Supplementary note: sequence changes in a three-helix minibinder against a PAS domain-containing protein

The site considered here poses a mixed chemical problem. Its centre is greasy, built from proline, leucine and isoleucine side chains, but basic residues, an acidic residue and a threonine lie around and among them. A binder must bury nonpolar surface there while giving the charged and polar groups suitable partners. The target is a PAS domain-containing protein from Hwanghaeella grinnelliae, and the binder is a 76-residue minibinder.

Target sequence: MCPGIGAKDLEHAGNSFVEIDLATVEDRRDVWILDYWANLPRAGALPSPKHIDPLDIPPDVLPYIFKVSVEWTDGRPGFVYRLSGTQLTKEYDREITGMTPRAAFPNHFEELEAGYAIAAGRQRPTIHRYHLPVLNREYKWVQRLMCPLASDGETVDMLFGCLTFP

Starting binder sequence: DDEPSADSDFNFRFFLVQQAYEHAAAGNLDSLSDLMRYAARRIARTPDPDRRRRLLKILRRAERLFAELLRRRRRQ

Here is the predicted structure of the unmutated complex.
Amino acid sequence: MCPGIGAKDLEHAGNSFVEIDLATVEDRRDVWILDYWANLPRAGALPSPKHIDPLDIPPDVLPYIFKVSVEWTDGRPGFVYRLSGTQLTKEYDREITGMTPRAAFPNHFEELEAGYAIAAGRQRPTIHRYHLPVLNREYKWVQRLMCPLASDGETVDMLFGCLTFP
Amino acid sequence: DDEPSADSDFNFRFFLVQQAYEHAAAGNLDSLSDLMRYAARRIARTPDPDRRRRLLKILRRAERLFAELLRRRRRQ
Repeated sequence: MCPGIGAKDLEHAGNSFVEIDLATVEDRRDVWILDYWANLPRAGALPSPKHIDPLDIPPDVLPYIFKVSVEWTDGRPGFVYRLSGTQLTKEYDREITGMTPRAAFPNHFEELEAGYAIAAGRQRPTIHRYHLPVLNREYKWVQRLMCPLASDGETVDMLFGCLTFP
Repeated sequence: DDEPSADSDFNFRFFLVQQAYEHAAAGNLDSLSDLMRYAARRIARTPDPDRRRRLLKILRRAERLFAELLRRRRRQ
């Protein structure tokens, strides 16, 4: 719980959804992903998903990564889960690849999609902290780093990042 | 028929790398050897030279893990 934040303020901020200042991040996996993203080749403002290589990713980071595709329709983004590392699959206790957030997390998809939309629209990395959207395990916190990618260098079509469990 | 989409290609490579590390961490030489043979067969059936090169890098990584695991076992 953030200092000085009441229950009513958490409700207005998307209930338990908290944005974390990138400058304060210390989780080694988050730091590695941020540096990796920052140094990816890019023809425009954003790097292309084609430059991400699983062999670049350390063995202790790899199980925590994810990818979410972004499709824009009339200026509104839609999302599909494309990849979850083995640790994420263990935490979810199921495979979500190919599902939309509504299909995968029917009780939490609005908050999840709001976070995805922030990263995609801001065109910069974001970190959020929220409760794990898994039945009987919602007491756990999740910290989610999302880095935007664009196949054409400009329009976000993929979110790449990691989940950590502070 | 052997030409996956860009997403399918990345996910397949991600899966191979993840499996190689897991087998190596578990000390499972047989599974790691099976993975290496599987990767080699996939390379032979991959016509795109860039995709084939990326798979070869994974095979080389798996071979290194296998060799390291063998050395550790011989020292024990």

In the starting complex, the binder's first helix did most of the work. Its F10, F14, V17 and Y21 covered target residues that included P54, L55, L62, I65 and L83. Binder D7 and R13 formed salt bridges with target R82 and D53, N11 hydrogen-bonded to the backbone of target R82, and Q18 and E22 bonded to target T86. From the third helix, I58 and R61 rested on target L55. All structures and all changes in binding described below are a model's predictions; none was observed in an experiment. Each trial was compared with the parent sequence, meaning the best design up to that point.

Trial 1 combined V17E + Y21H in the first helix. In the parent sequence, V17 lay against target P54, L55 and L62, and Y21 against target P59 and L62. The double variant was a far poorer predicted binder, and the parent sequence stayed as it was. The model could not place it with confidence, so no new contacts can be read. A likely reason is that the pair put a charge and a smaller, more polar ring against a nonpolar surface, though the two effects were not separated.

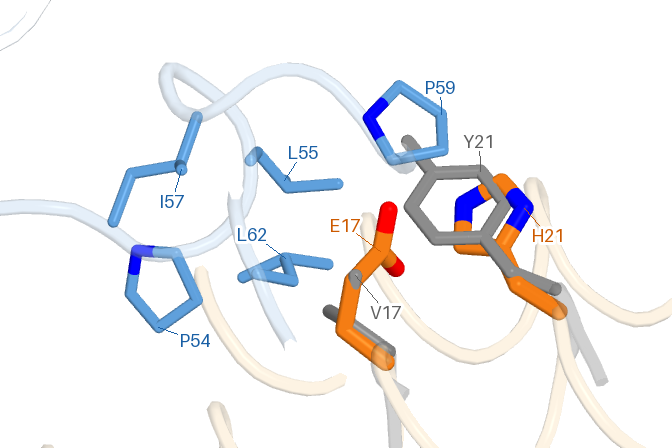
Binder changes V17E and Y21H near target residues P54, L55, I57, P59 and L62, with the old side chains in gray, the new ones in orange and the target's residues in blue. The close-ups each come from a single predicted structure, whose polar contacts are dashed; the text goes by what most predictions agree on, which may be fewer bonds.

Trial 2 combined N11A + Q18D. Binder N11 hydrogen-bonded to the backbone of target R82, while Q18 packed against target L62 and T86 and hydrogen-bonded to T86, including its backbone. The variant ranked far lower, and the parent sequence was kept. Again there was no trustworthy pose to inspect. Alanine cannot replace the hydrogen bond of N11, which may have contributed, but the share owed to Q18D is unknown.

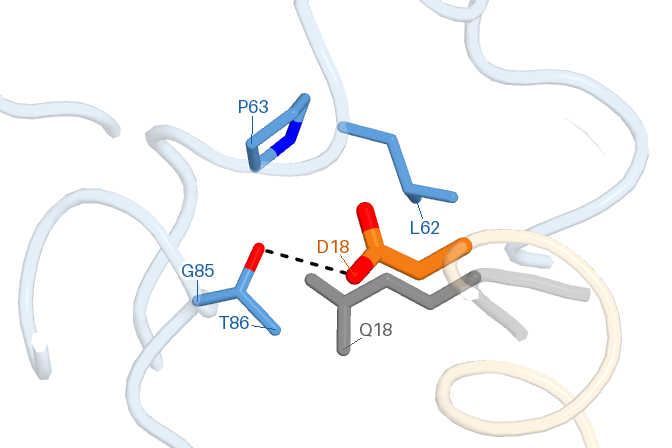
Binder change Q18D beside target residues L62, P63, G85 and T86.

Trial 3 made a single change, D7H, near the start of the first helix. D7 had formed a salt bridge with target R82. The variant came out ahead in the prediction, and D7H was carried into the parent sequence. H7 now packed against R82 in place of the salt bridge, while Q18 lost its hydrogen bond to the backbone of target T86. Histidine's flat ring may suit the long arginine side chain, but the contacts alone do not show why this should outweigh a lost charge pair.

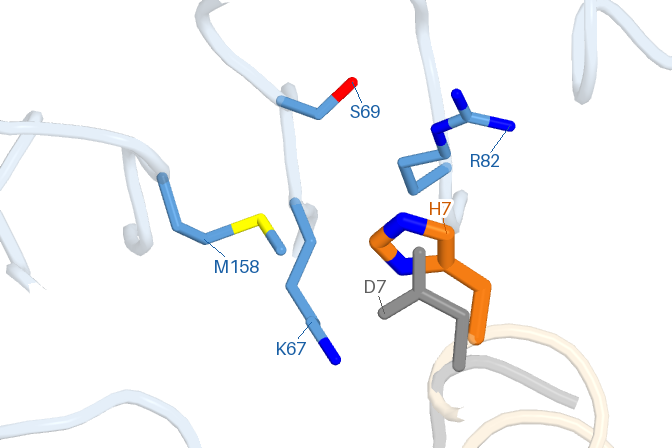
Binder change D7H near target residues K67, S69, R82 and M158.

Trial 4 tested N11A alone. In the new parent sequence, N11 hydrogen-bonded to the backbone of target R82 and also packed against target L83. The variant was predicted to bind far more weakly, and the change was not kept. The model gave no dependable arrangement for it. With only one residue altered, the loss can be assigned to this position, and the likeliest cause is the missing polar side chain.

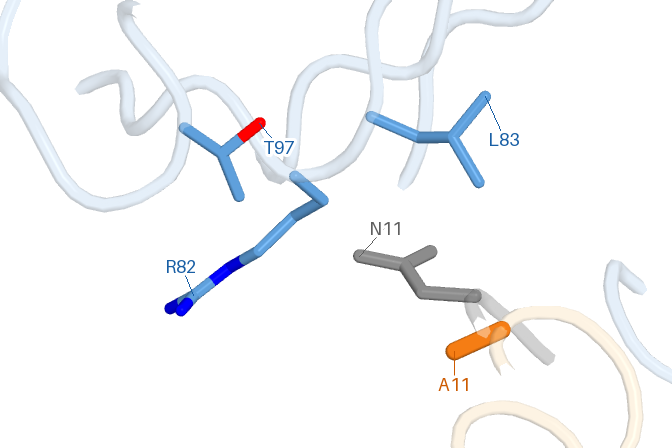
Binder change N11A near target residues R82, L83 and T97.

Trial 5 paired F10Y + F14A. Binder F10 covered target I52, P54, K67 and L83; F14 reached P54, L62, I65, L83 and G85. The pair fell far behind in the prediction, leaving the parent sequence unchanged. No confident complex was obtained. Alanine removes most of the nonpolar bulk of F14, a plausible cause, although F10Y changed at the same time.

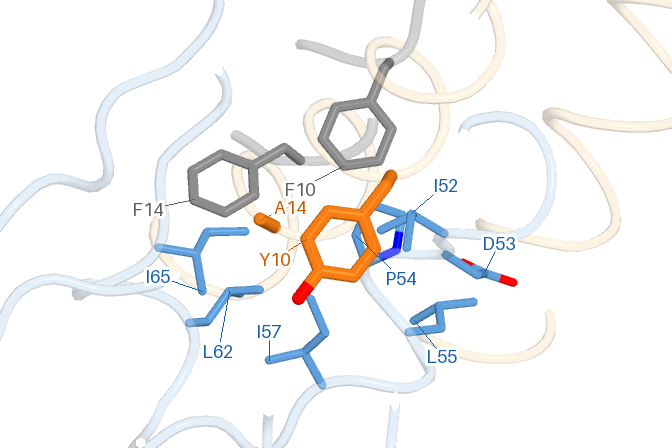
Binder changes F10Y and F14A, laid onto the earlier design's pose, near target residues I52, D53, P54, L55, I57, L62 and I65.

Trial 6 joined N11P + F15W. N11 made the contacts with target R82 and L83 described above, and F15 packed against target L83. The variant ranked about level with the parent sequence, which was retained. P11 only grazed R82 and L83, W15 held no lasting contact with the target, and H7 came away from R82, while binder E3 settled against target K50. These contacts do not explain why so little was lost, and the two changes cannot be judged separately.

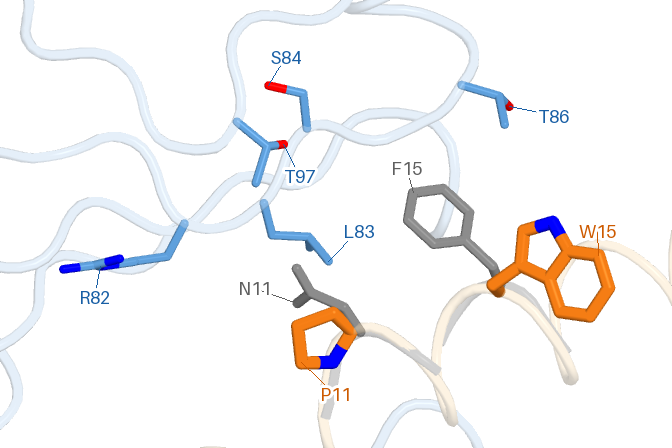
Binder changes N11P and F15W near target residues R82, L83, S84, T86 and T97.

Trial 7 combined E3R + P4E at the beginning of the first helix, where neither E3 nor P4 had a steady contact with the target. This variant was a better predicted binder, and both changes entered the parent sequence. R3 still had no lasting contact, but E4 formed a salt bridge with target R82. That pairing of opposite charges is a reasonable explanation, though R3 was never tested apart from it.

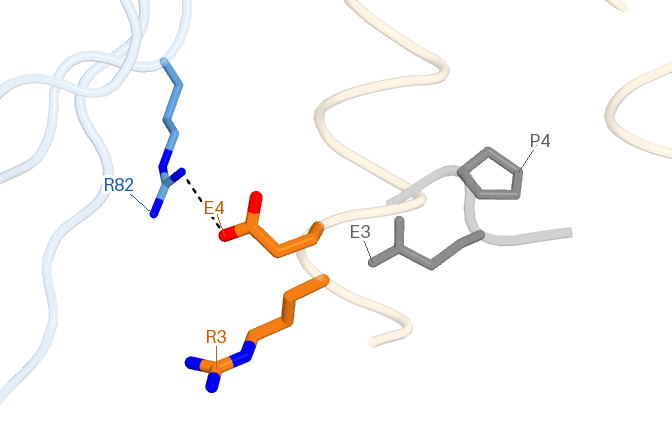
Binder changes E3R and P4E near target residue R82, with the old binder laid onto the new pose.

Trial 8 returned to N11A + Q18D, now in the updated parent sequence. N11 still bonded to the backbone of target R82 and packed on L83; Q18 rested against target L62 and T86. The pair again ranked far lower and was dropped. This time a pose could be read: A11 had no steady contact, and D18 only skimmed L62 and T86. Binder Y21 gained a hydrogen bond to the backbone of target I57 and contact with P58, and R61 gained a salt bridge with target D53. These gains evidently did not make up for the predicted loss, which fits the result for N11A alone.

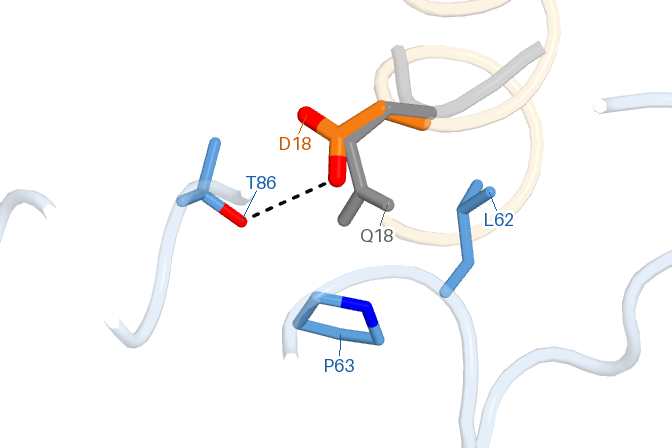
Binder change Q18D, in the updated parent sequence, beside target residues L62, P63 and T86.

Trial 9 replaced a ring with a charge through F10D. F10 had been lying against target I52, P54, K67 and L83. The prediction put the variant roughly even with the parent sequence, so the change was not adopted. D10 formed a salt bridge with K67, and F14 also moved onto K67, but F14 left target G85 and R13 lost its salt bridge with target D53. The new charge pair probably offset much of the lost nonpolar contact.

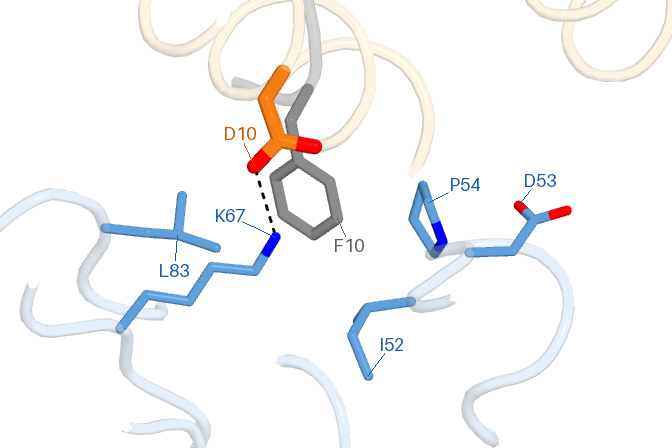
Binder change F10D near target residues I52, D53, P54, K67 and L83.

Trial 10 combined F15Y + A67P, in the first and third helices. Neither F15 nor A67 had a steady contact with the target in the parent sequence. The variant was nevertheless a far poorer predicted binder, and the parent sequence stood. Y15 and P67 made no lasting contacts either, and R61 gained salt bridges with target D53 and D56. The contacts therefore do not account for the drop; proline often disturbs a helix, which is one possibility, but neither change was isolated.

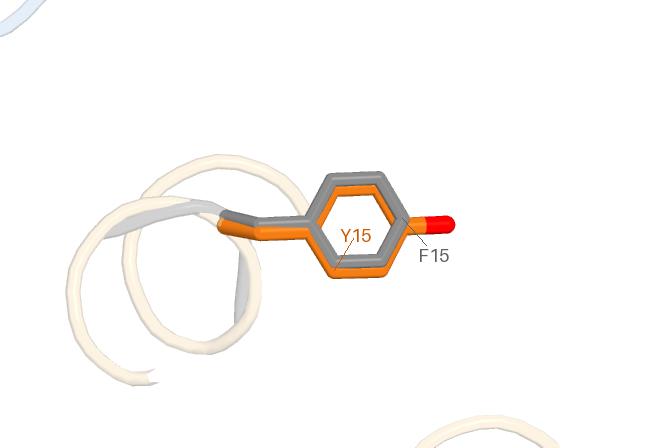
Binder change F15Y, with no target residue close enough to be drawn.

Trial 11 brought together F14L + Y21R. F14 now packed on target L62, I65, L83 and G85, and Y21 on target P59 and L62. The pair came out far behind in the prediction and was set aside. Its placement was too uncertain to describe contacts. Both changes removed an aromatic ring, and Y21R added a positive charge beside nonpolar residues, so either could have contributed.

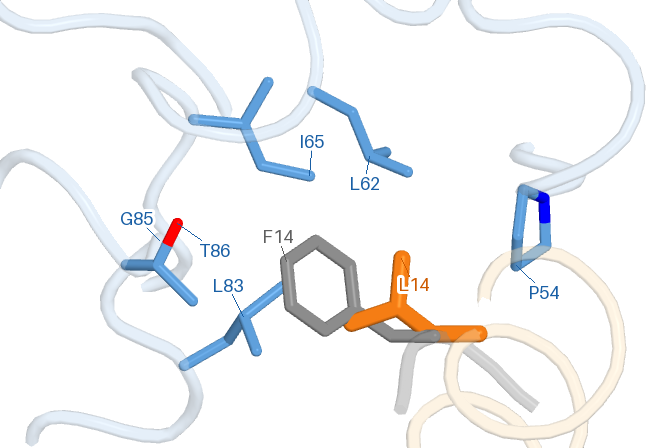
Binder change F14L near target residues P54, L62, I65, L83, G85 and T86.

Trial 12 tried F10T + S31G. F10 covered target I52, P54, K67 and L83, whereas S31, in the second helix, did not touch the target steadily. The variant ranked lower, though not drastically, and was not kept. T10 retained only a light touch on K67. R13 lost its contacts with target D53 and P54, and F14 left G85, while F14 reached target I57 and binder K57 picked up a salt bridge with D53 and contact with L55. The small threonine probably covered too little surface, though S31G may also have mattered.

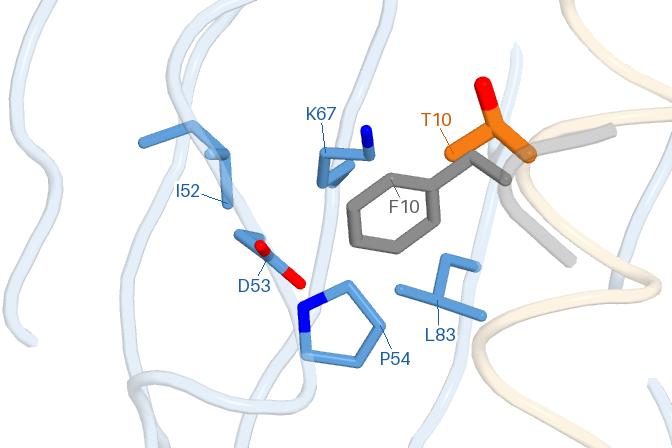
Binder change F10T near target residues I52, D53, P54, K67 and L83.

Trial 13 paired R13F + R54E. R13 formed a salt bridge with target D53 and packed on P54; R54, in the third helix, only brushed target K50. The predicted strength was about the same, and the parent sequence was left alone. F13 made slight contact with P54, and E54 made no steady contact. V17 lost its packing on target P54 and L62, and I58 its packing on L55, but R61 formed a salt bridge with D53. That substitute partner for D53 may have helped to limit the loss.

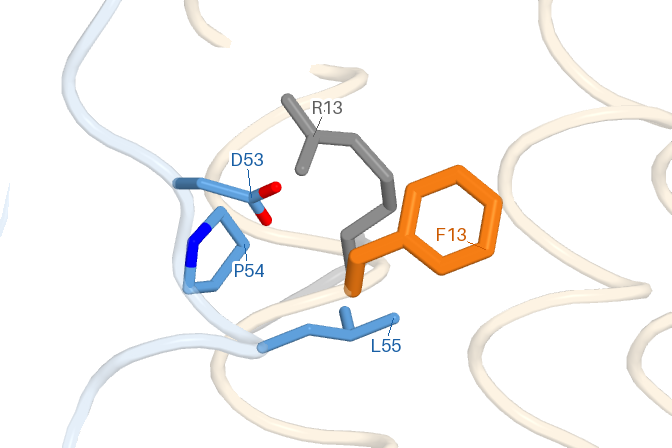
Binder change R13F near target residues D53, P54 and L55.

Trial 14 combined N11D + K57V. N11 still bonded to the backbone of target R82 and packed on L83, and binder K57 lightly touched target L55. The variant was predicted to bind far more weakly and was rejected, despite several new contacts. D11 formed a salt bridge with target K67 and stayed on L83, V57 packed on L55, R3 reached target S151 and D157, and H7 touched M158. Loss of N11's hydrogen bond may have mattered more than these additions, but K57V clouds the comparison.

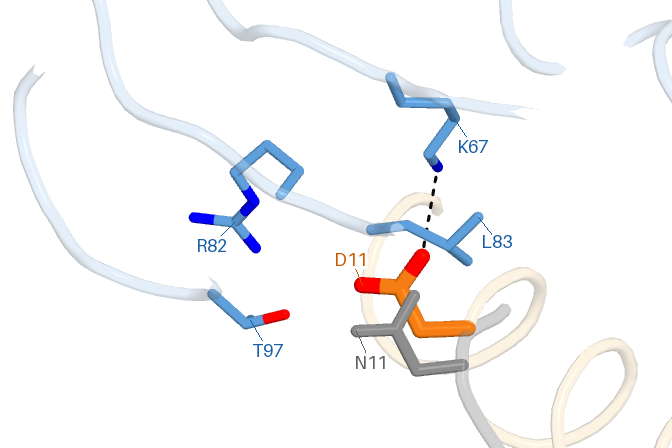
Binder change N11D near target residues K67, R82, L83 and T97.

Trial 15 made the paired change F10Y + F14Y. F10 lay on target I52, P54, K67 and L83, and F14 on L62, I65, L83 and G85. The variant ranked higher, and both changes were adopted. Y10 and Y14 kept all of those packing contacts, and Y14 added hydrogen bonds to the backbone of target L62 and T86. F15 also gained contact with T86; Q18 moved from L62 to P63, and R13 left P54. Tyrosine likely helped at position 14 by keeping the ring while adding a polar hydroxyl.

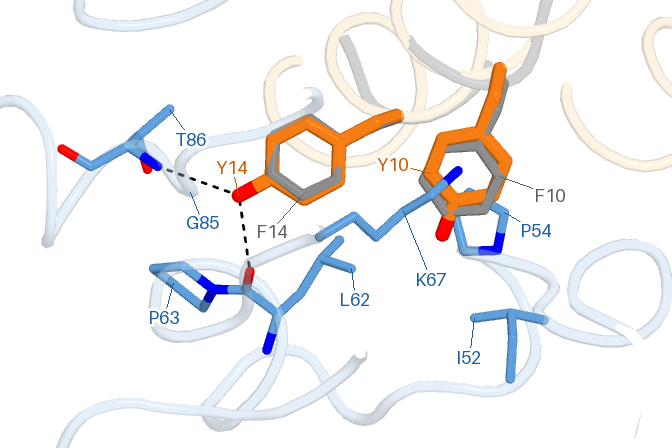
Binder changes F10Y and F14Y near target residues I52, P54, L62, P63, K67, G85 and T86.

The best design overall was the product of trial 15, carrying E3R, P4E, D7H, F10Y and F14Y. It ranked far higher than the starting design, with a confidently predicted interface.

Final binder sequence: DDRESAHSDYNFRYFLVQQAYEHAAAGNLDSLSDLMRYAARRIARTPDPDRRRRLLKILRRAERLFAELLRRRRRQ

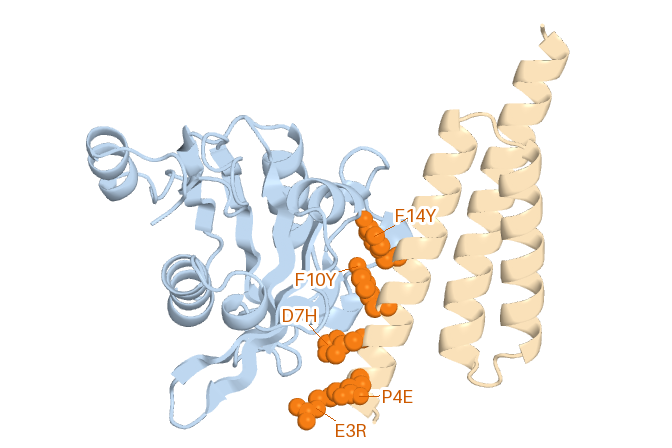
The whole final complex, with the target in pale blue, the binder in pale orange and the side chains that differ from the start as orange spheres.

Taken together, the predictions favor a first helix that covers the target's nonpolar centre with broad rings and meets its polar groups precisely. Position 14 calls for a large aromatic side chain, preferably tyrosine, against target L62, I65, L83 and G85; alanine and leucine appeared only in much weaker pairs. Position 10 is more tolerant: tyrosine was part of the best design, aspartate held level by pairing with target K67, and threonine fared worse alongside another change. V17 and Y21 are best left to cover target P54, L55, P59 and L62, since the polar or charged replacements came in variants that fell far behind.

At position 11, asparagine is the safest choice because its side chain bonds to the backbone of target R82. Alanine alone was costly, and aspartate did poorly in company, yet proline with F15W held level, so the bond may not be indispensable. Near target R82, histidine at position 7 is favored, and glutamate at position 4 is promising, although it was tested only with E3R and its salt bridge is not among the final contacts. Q18 is worth keeping near target P63 and T86, while the cost of aspartate there remains unresolved. A positive charge near target D53 seems useful, and it can come from R13, R61 or K57; in the final design it was K57. The main things to avoid are shrinking the central ring at position 14, placing charge against nonpolar surface without a partner, and judging a variant by its number of new contacts alone.